Mutating a nanobody against a HEPN domain-containing protein

The target is a HEPN domain-containing protein, shown here with the sequence MTKEADQLLEKAGRAIRAATALLADDDADFAASRAYYAMFYCVQALLIEKGLRFSKHSGAIGAFGAHFAKTGDLDPRYHRWLLDAFDKRQIGDYGIDAVLTQDEVREMIERADILLAETARYLTAPEGD

The starting binder is a nanobody, numbered sequentially along its chain: QVQLVEYGGGSVQAGGYLRLSCVASGSNFRYYPMGWYRQAPGKERELVASILLFGTAKYADSVKGRFTISRDNAKNTVYLQMNSLKPEDTAVYYCAASQRYGGDPDYWGQGTQVTVSS

Predicted complex (target, then binder):
Amino acid sequence: MTKEADQLLEKAGRAIRAATALLADDDADFAASRAYYAMFYCVQALLIEKGLRFSKHSGAIGAFGAHFAKTGDLDPRYHRWLLDAFDKRQIGDYGIDAVLTQDEVREMIERADILLAETARYLTAPEGD
Amino acid sequence: QVQLVEYGGGSVQAGGYLRLSCVASGSNFRYYPMGWYRQAPGKERELVASILLFGTAKYADSVKGRFTISRDNAKNTVYLQMNSLKPEDTAVYYCAASQRYGGDPDYWGQGTQVTVSS
């Protein structure tokens, strides 16, 4: 794992802790944003290790689907979780009438922690030679 | 390879407190989902609490509000704080580590006895 990928995983961990604190303070929309970014940093770490770079979130999410979920390298559920989190982050950032519940955001944070754990294991697994 | 060693078991009266710790040896402890399991005589081993890398925890219904799992990745240690202990908490408590989320534990400690008397 490169230094850049490791730094992204550390940043993902900080985002999860921030999301947890924000949710405890009843700031569900800000917590959702942090949970989404934790997942996105994991995706960036995976893509950087494959030498891939994207200027848009949707491109990076699509590449995660193609290179990790579709192949079975990571559970395909994580791509759906990432898409769901992307949508919920937009509700939290830009929605006026939509309200994220405590339970919805708690699930986002849990999913982010799961994805981070599986990403870290994937990137630190021994390579076959 | 990961080795797990439990500490902190013992005998206590109902309503008392114990804190279990599990010290791991081996590389990459910080990347392992961890859990505490227990097995009473004649019963199957059951999950008590689990914790992910950054503190997301789950608990069995029978211990919610009384037990708290935590981890200190710098010390390669996971803890179980057991408050308001009941006789039905009497069991051998095992620390466990999983290589994958949602999978069965791959590594087990030897267990530590917790006995709660009325």
């Amino acid at each position: 794992m490169t230094k850049e990928a490791d730094q992204l995983l550390e940043k993902a961990g900080r985002a999860i802790r921030a999301a947890t604190a924000l949710l405890a303070d009843d700031d569900a929309d800000f917590a959702a944003s942090r949970a989404y970014y934790a997942m996105f940093y994991c995706v960036q770490a995976l893509l950087i290790e494959k030498g891939l770079r994207f200027s848009k979130h949707s491109g990076a999410i699509g590449a995660f689907g193609a290179h990790f979920a579709k192949t079975g390298d990571l559970d395909p559920r994580y791509h759906r979780w990432l898409l769901d989190a992307f949508d919920k982050r937009q509700i939290g950032d830009y929605g006026i009438d939509a309200v994220l519940t405590q339970d919805e955001v708690r699930e986002m944070i849990e999913r982010a922690d799961i994805l981070l754990a599986e990403t870290a294991r994937y990137l630190t697994a021994p390579e076959g030679d | 390879q990961v080795q797990l060693v439990e500490y902190g078991g013992g005998s206590v009266q109902a309503g008392g407190y114990l804190r279990l710790s599990c010290v791991a040896s081996g590389s990459n402890f910080r990347y392992y989902p961890m859990g505490w399991y227990r097995q009473a005589p004649g019963k199957e081993r059951e999950l008590v609490a689990s914790i992910l890398l950054f503190g997301t925890a789950k608990y069995a219904d029978s211990v919610k509000g009384r037990f708290t799992i935590s981890r200190d990745n710098a010390k390669n240690t996971v803890y179980l704080q057991m408050n308001s202990l009941k006789p039905e908490d009497t069991a051998v408590y095992y620390c466990a580590a999983s290589q994958r989320y949602g999978g069965d534990p791959d590594y087990w400690g030897q267990g530590t006895q917790v006995t709660v008397s009325s």

All structures and binding effects described here are predicted by computation, not measured.

L52F/T56L, applied to CDR2 of the starting design, yields a binder predicted to be looser. Beforehand, L52 rests against target D113 and I114, while T56 touches target E110 and D113 and hydrogen-bonds to D113 through both backbone and side chain. The variant cannot be placed reliably on the target. Phenylalanine adds bulk and leucine removes a hydroxyl, and either could be responsible.

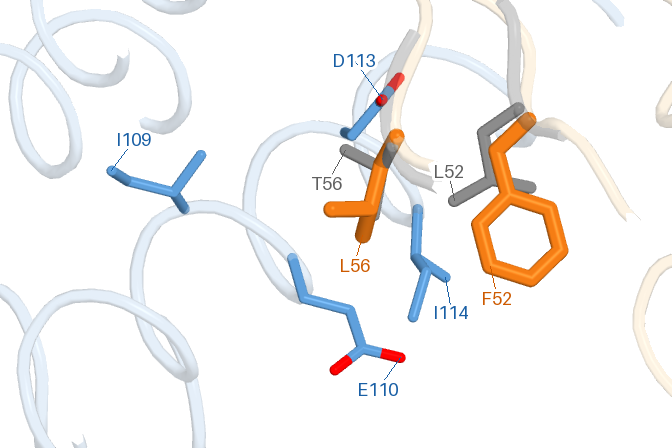
L52F/T56L, laid onto the earlier design's pose near target I109, E110, D113 and I114, with old side chains gray, new ones orange and target residues blue. Each close-up shows one of several predicted models, with close polar atoms joined by dashes; a bond that most other predictions lack is treated as absent in the text.

Predicted binding for Y32H/L53M is likely worse than that of the working design, which is still the starting sequence. Y32, in CDR1, has no persistent contact with the target, whereas L53, in CDR2, lies against target A117. The variant's placement is uncertain. A longer side chain may fit poorly at 53, but Y32 could also matter indirectly by supporting its loop.

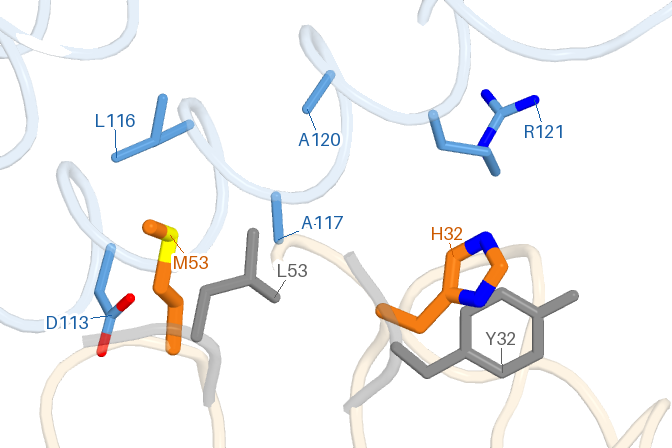
Y32H/L53M, with target D113, L116, A117, A120 and R121.

Once Y31N/L53W is made, the modelled interaction with the target is undermined. The ring of Y31, in CDR1, covers target A120 and T124, and L53 meets target A117. Asparagine offers much less nonpolar surface than tyrosine, and tryptophan demands much more room than leucine. With no dependable model of the new complex, the two effects cannot be separated.

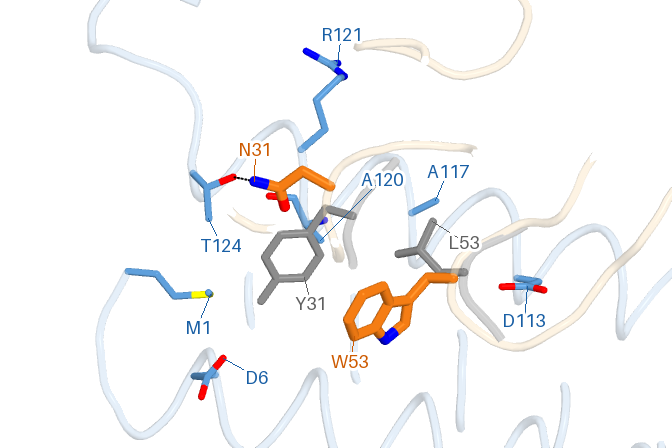
Y31N/L53W, with target residues including A117, A120, R121 and T124.

In the Y31L variant, predicted recognition of the target is poorer than in the working design. The binder no longer settles into a well-defined position. Leucine is hydrophobic but shorter than tyrosine, so in this version of the interface it may fail to reproduce the ring's contacts with target A120 and T124.

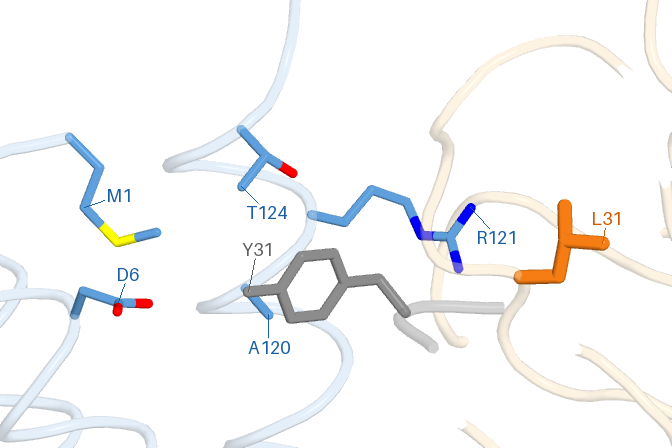
Y31L, laid onto the earlier design's pose near target A120, R121 and T124.

The computed interaction between the target and the L52F variant suffers. This mutation is therefore harmful even without T56L. The leucine's contacts with target D113 and I114 give way to an uncertain arrangement, which suggests that a broad, rigid ring does not fit against this part of the target helix.

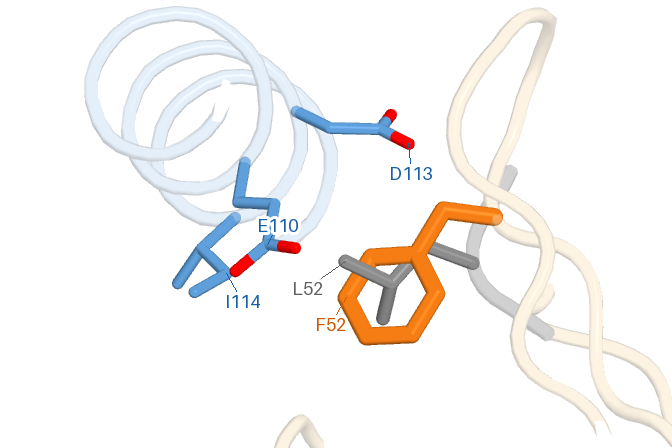
L52F, with target E110, D113 and I114.

With T56N, the binder's predicted hold on the target loosens. Threonine supplies both a hydroxyl that bonds to target D113 and a methyl group that adds nonpolar surface. Asparagine can also donate hydrogen bonds, yet no reliable binding position emerges. Polarity alone appears insufficient here, and the shape or nonpolar surface of the side chain may count for more.

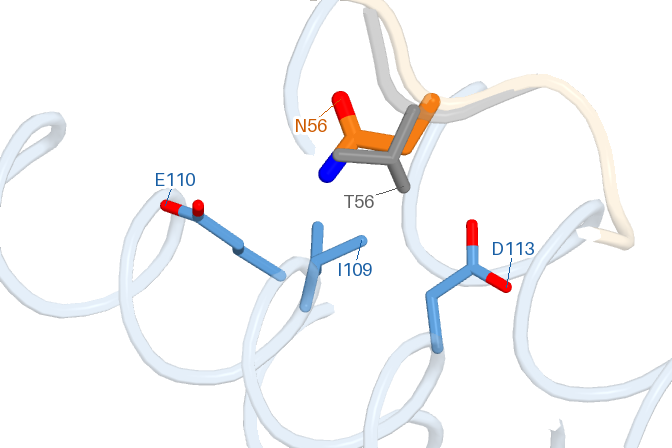
T56N, laid onto the earlier design's pose near target I109, E110 and D113.

T56H/Y101H yields a binder that is expected to be weaker. Besides altering T56 next to target E110 and D113, it replaces a CDR3 tyrosine that leans on target I114 and E118 and makes a backbone hydrogen bond to E118. Histidine is smaller and more polar than tyrosine and may cover an isoleucine less well. The modelled complex is too uncertain to show which mutation does the damage.

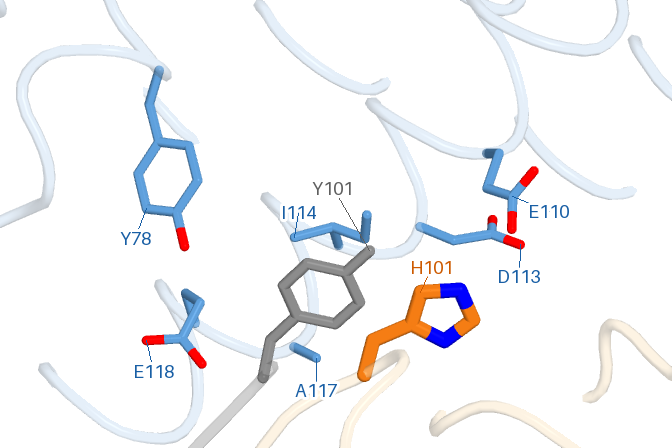
Y101H from the T56H/Y101H variant, with target residues including I114, A117 and E118.

For L52S, computed binding is likely worse than for the working design. Serine removes most of the side chain that meets target D113 and I114, and the binder's position becomes doubtful. Since a larger residue and a smaller one both fare poorly, position 52 seems to need a nonpolar group of about leucine's size. None of the mutations so far is kept.

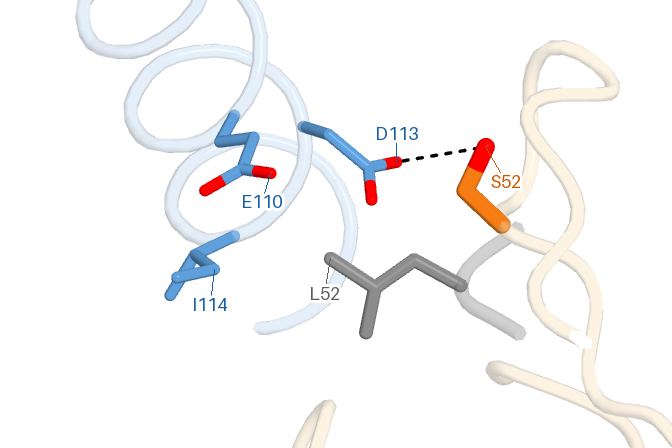
L52S, with target E110, D113 and I114.

Once L53A is made, the predicted interaction with the target is greatly strengthened. The leucine's contact with target A117 disappears, and A53 makes a backbone hydrogen bond to target D113. Neighboring residues adjust too: binder Y31 gains contacts with target A117 and R121, and binder F54 with target D113. Meanwhile, binder R30 loses its salt bridges to target D6 and E10, and binder Y101 loses its backbone bond to target E118.

A plausible reading is that leucine holds CDR2 away from the helix, and alanine lets the loop seat closely enough to outweigh those losses. That would also fit the results for the methionine and tryptophan variants, although each carries a second mutation. The L53A variant becomes the working design.

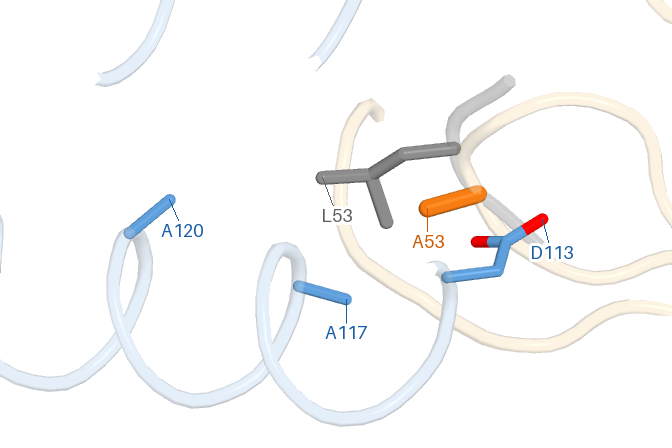
L53A, with target D113, A117 and A120.

In the T56F variant, modelled recognition of the target is improved over the working design. Phenylalanine gives up the side-chain hydrogen bond to target D113 but keeps the backbone bond and the contacts with target E110 and D113. Its ring also reaches target R106 and I109. Isoleucine and the aliphatic stem of arginine both make good partners for an aromatic face, so the added packing probably repays the lost hydroxyl. T56F is carried forward alongside L53A.

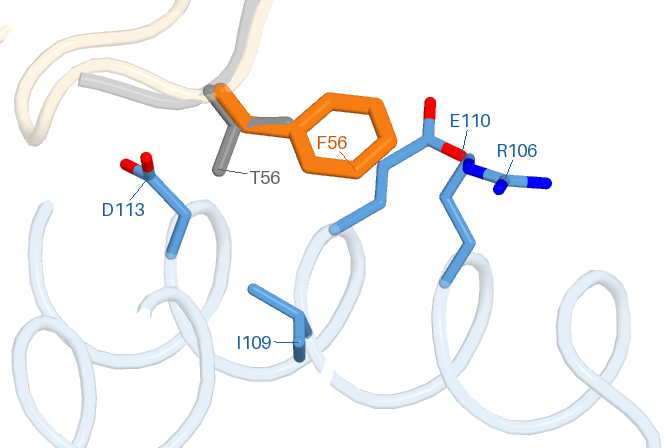
T56F, with target R106, I109, E110 and D113.

The predicted interaction between the target and the Q99P variant is essentially unaffected. Q99, in CDR3, forms a backbone hydrogen bond to target R121, and P99 does the same. Proline has no amide hydrogen but retains a carbonyl that can accept a bond, so the glutamine side chain appears to contribute little. The working design keeps Q99.

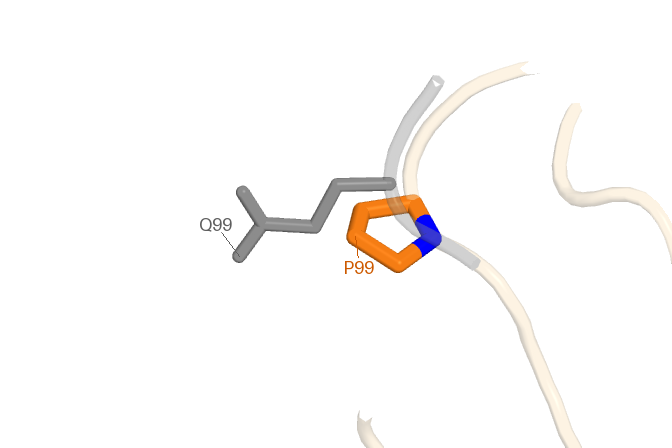
Q99P, with no target residue close enough to be drawn.

With Y31D, the binder's computed hold on the target loosens sharply. In the working design, Y31 lies across target A117, A120 and R121, and with aspartate no convincing complex is obtained. A carboxylate might seem a good match for the arginine, but the rest of this patch consists of two alanine methyl groups. Losing nonpolar cover and placing a charge against them probably costs more than a salt bridge could return.

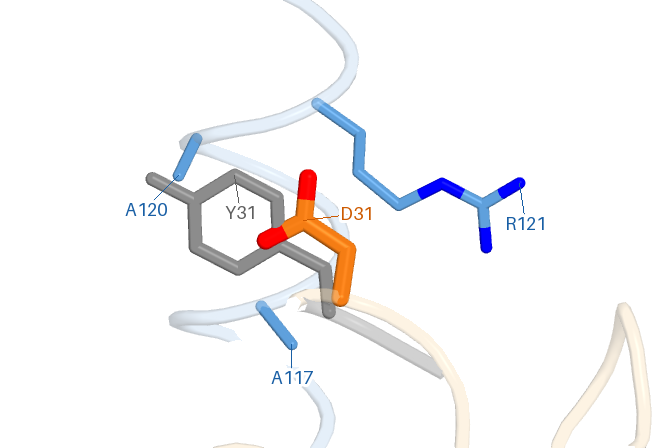
Y31D, laid onto the earlier design's pose near target A117, A120 and R121.

L52I yields a binder predicted to be far looser. L52 here touches target E110, D113 and I114, whereas the isoleucine variant has no trustworthy placement. The two residues are isomers, so neither size nor hydrophobicity readily explains the difference. Isoleucine branches closer to the backbone, which may crowd the loop or misdirect the side chain. The site appears to select for shape.

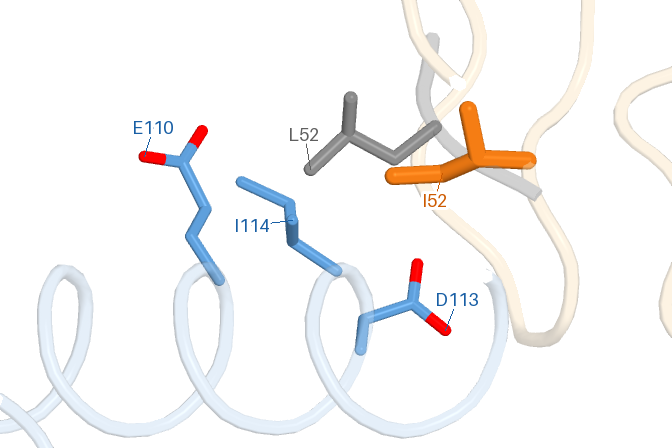
L52I, with target E110, D113 and I114.

Modelled binding for Y31L/F54Y is likely better than that of the working design. L31 meets the same target residues as the tyrosine it replaces: A117, A120 and R121. In CDR2, Y54 likewise keeps the phenylalanine's contacts with target I16, D113, L116 and A117, along with its backbone hydrogen bond to D113. These unchanged contacts do not explain the gain, and neither mutation can be credited on its own.

Y31L alone is unfavorable in the starting design, where residue 31 faces target A120 and T124. Leucine may suit the shifted patch it meets after L53A, or F54Y may compensate for it. A mutation's effect in one background need not hold in another. Both mutations join the working design.

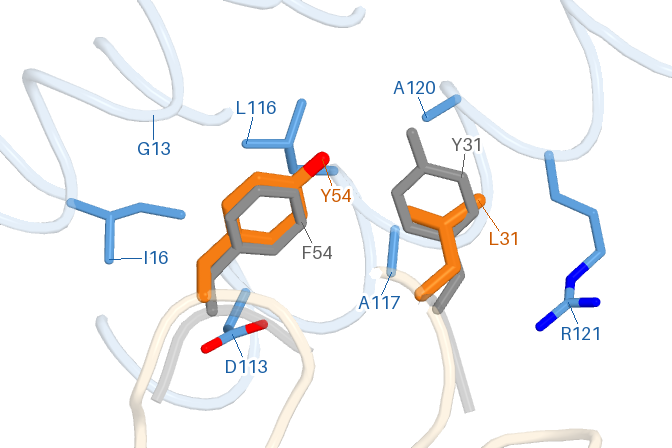
Y31L/F54Y, with target residues including I16, D113, L116, A117, A120 and R121.

Once P33Y is made, the predicted interaction stays about as it is in the working design. P33, in CDR1, has no lasting contact with the target, while Y33 touches target A117 and hydrogen-bonds to target E118. At the same time, binder R100 loses its salt bridge to E118 and its unfavorable proximity to the positive charge of target R121. The gains and the loss seem to cancel, with E118 exchanging one partner for another. P33 is retained.

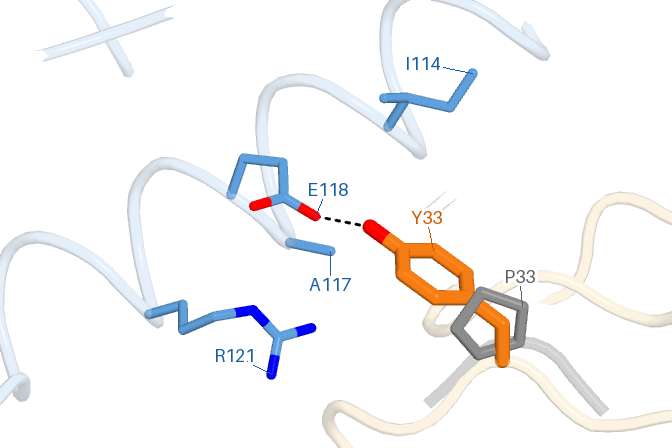
P33Y, with target I114, A117, E118 and R121.

In the A57T variant, computed recognition of the target is roughly equal to that of the working design. A57, in CDR2, makes no steady contact, and T57 adds a backbone hydrogen bond to target R106. A bond at the rim of an interface competes with water and may bring little net benefit. The mutation is not carried forward.

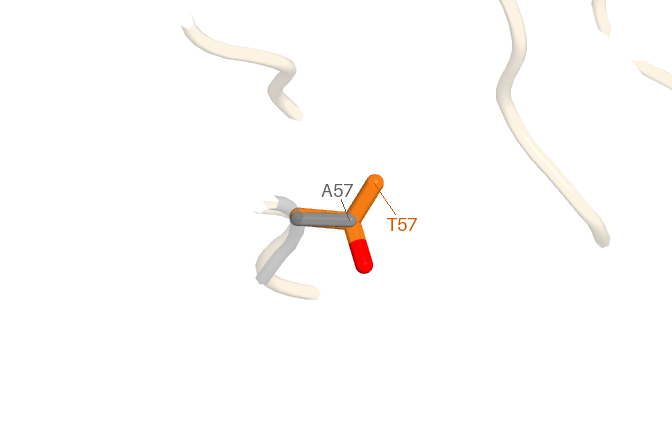
A57T, with no target residue close enough to be drawn.

The modelled interaction between the target and the A53V/F56W variant suffers badly. Both A53 and F56 make backbone hydrogen bonds to target D113, and F56 also spreads over target R106, I109, E110 and D113. With both enlarged, the binder cannot be positioned with any assurance. Valine may bring back the obstruction inferred for leucine at 53, or tryptophan may overfill the site at 56, but the pair does not distinguish between these possibilities.

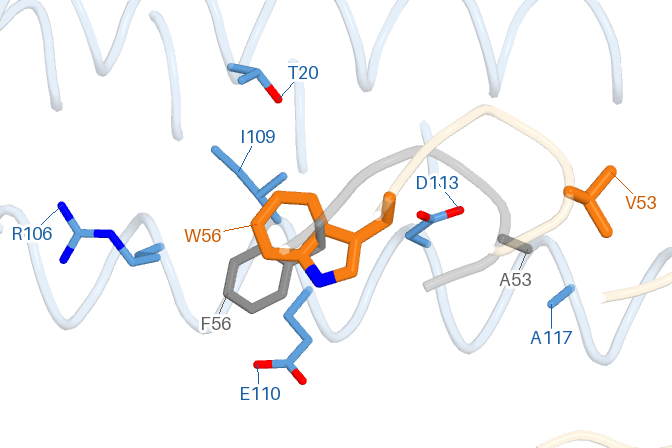
A53V/F56W, with target residues including R106, I109, E110, D113 and A117.

With L52R, the binder's predicted hold on the target becomes much looser. The leucine's contacts with target D113 and I114 are replaced by no well-defined arrangement. Although the acidic target residues E110 and D113 are nearby, a long, charged side chain evidently cannot stand in for leucine. As with phenylalanine, serine and isoleucine, a poor fit to the available space is the likely cause.

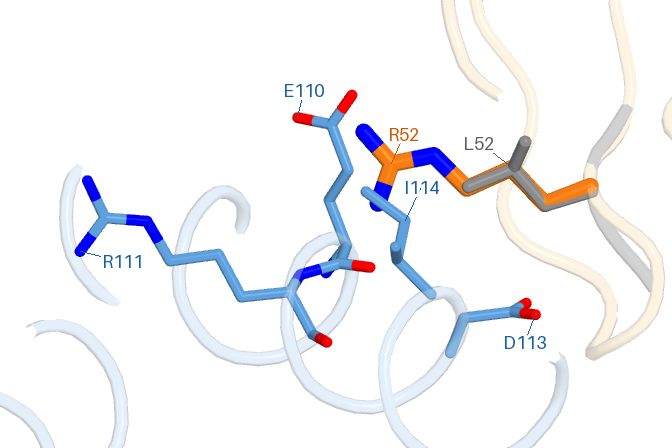
L52R, laid onto the earlier design's pose near target E110, R111, D113 and I114.

The best design overall carries Y31L/L53A/F54Y/T56F. It has a confidently modelled interface and is predicted to bind far better than the starting nanobody.

Its sequence is QVQLVEYGGGSVQAGGYLRLSCVASGSNFRLYPMGWYRQAPGKERELVASILAYGFAKYADSVKGRFTISRDNAKNTVYLQMNSLKPEDTAVYYCAASQRYGGDPDYWGQGTQVTVSS

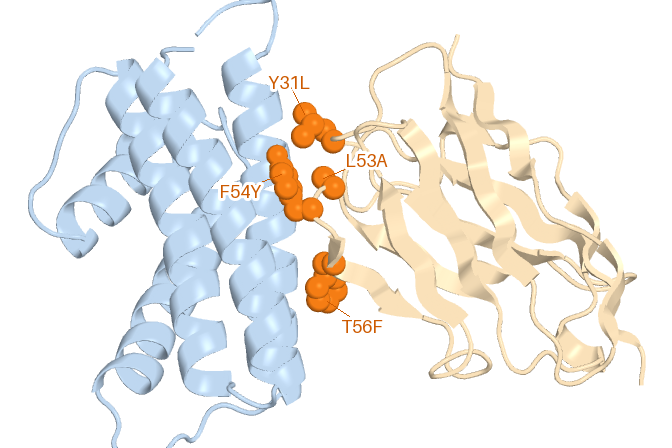
The whole final complex, with the target pale blue, the binder pale orange and the side chains that differ from the start as orange spheres.

The predictions favor a binder that sets CDR2 closely against the target's helical surface from R106 to R121. Target D113 is central, forming hydrogen bonds with the backbone of binder A53, Y54, G55 and F56. A small side chain at 53 appears to permit this approach, and alanine there gives the largest predicted gain. Around it, the models favor leucine at 52 against target D113 and I114, an aromatic ring at 54 against target I16, L116 and A117, and phenylalanine at 56 reaching target R106 and I109. Position 31 is best served by nonpolar surface over target A117, A120 and R121, with leucine favored in the company of Y54.

The final model also contains salt bridges from binder K58 to target E110 and from binder R100 to target E118, a backbone bond from binder Q99 to target R121, and packing of binder Y101 against target I114. The importance of each is not established by these variants.

The predictions argue against replacing L52, even with its isomer, and against bulk at 53, aspartate at 31 and asparagine at 56. They show no clear benefit from extra hydrogen bonds at 33 or 57. What they favor for this target is a closely seated backbone at D113, surrounded by nonpolar side chains of the right shape.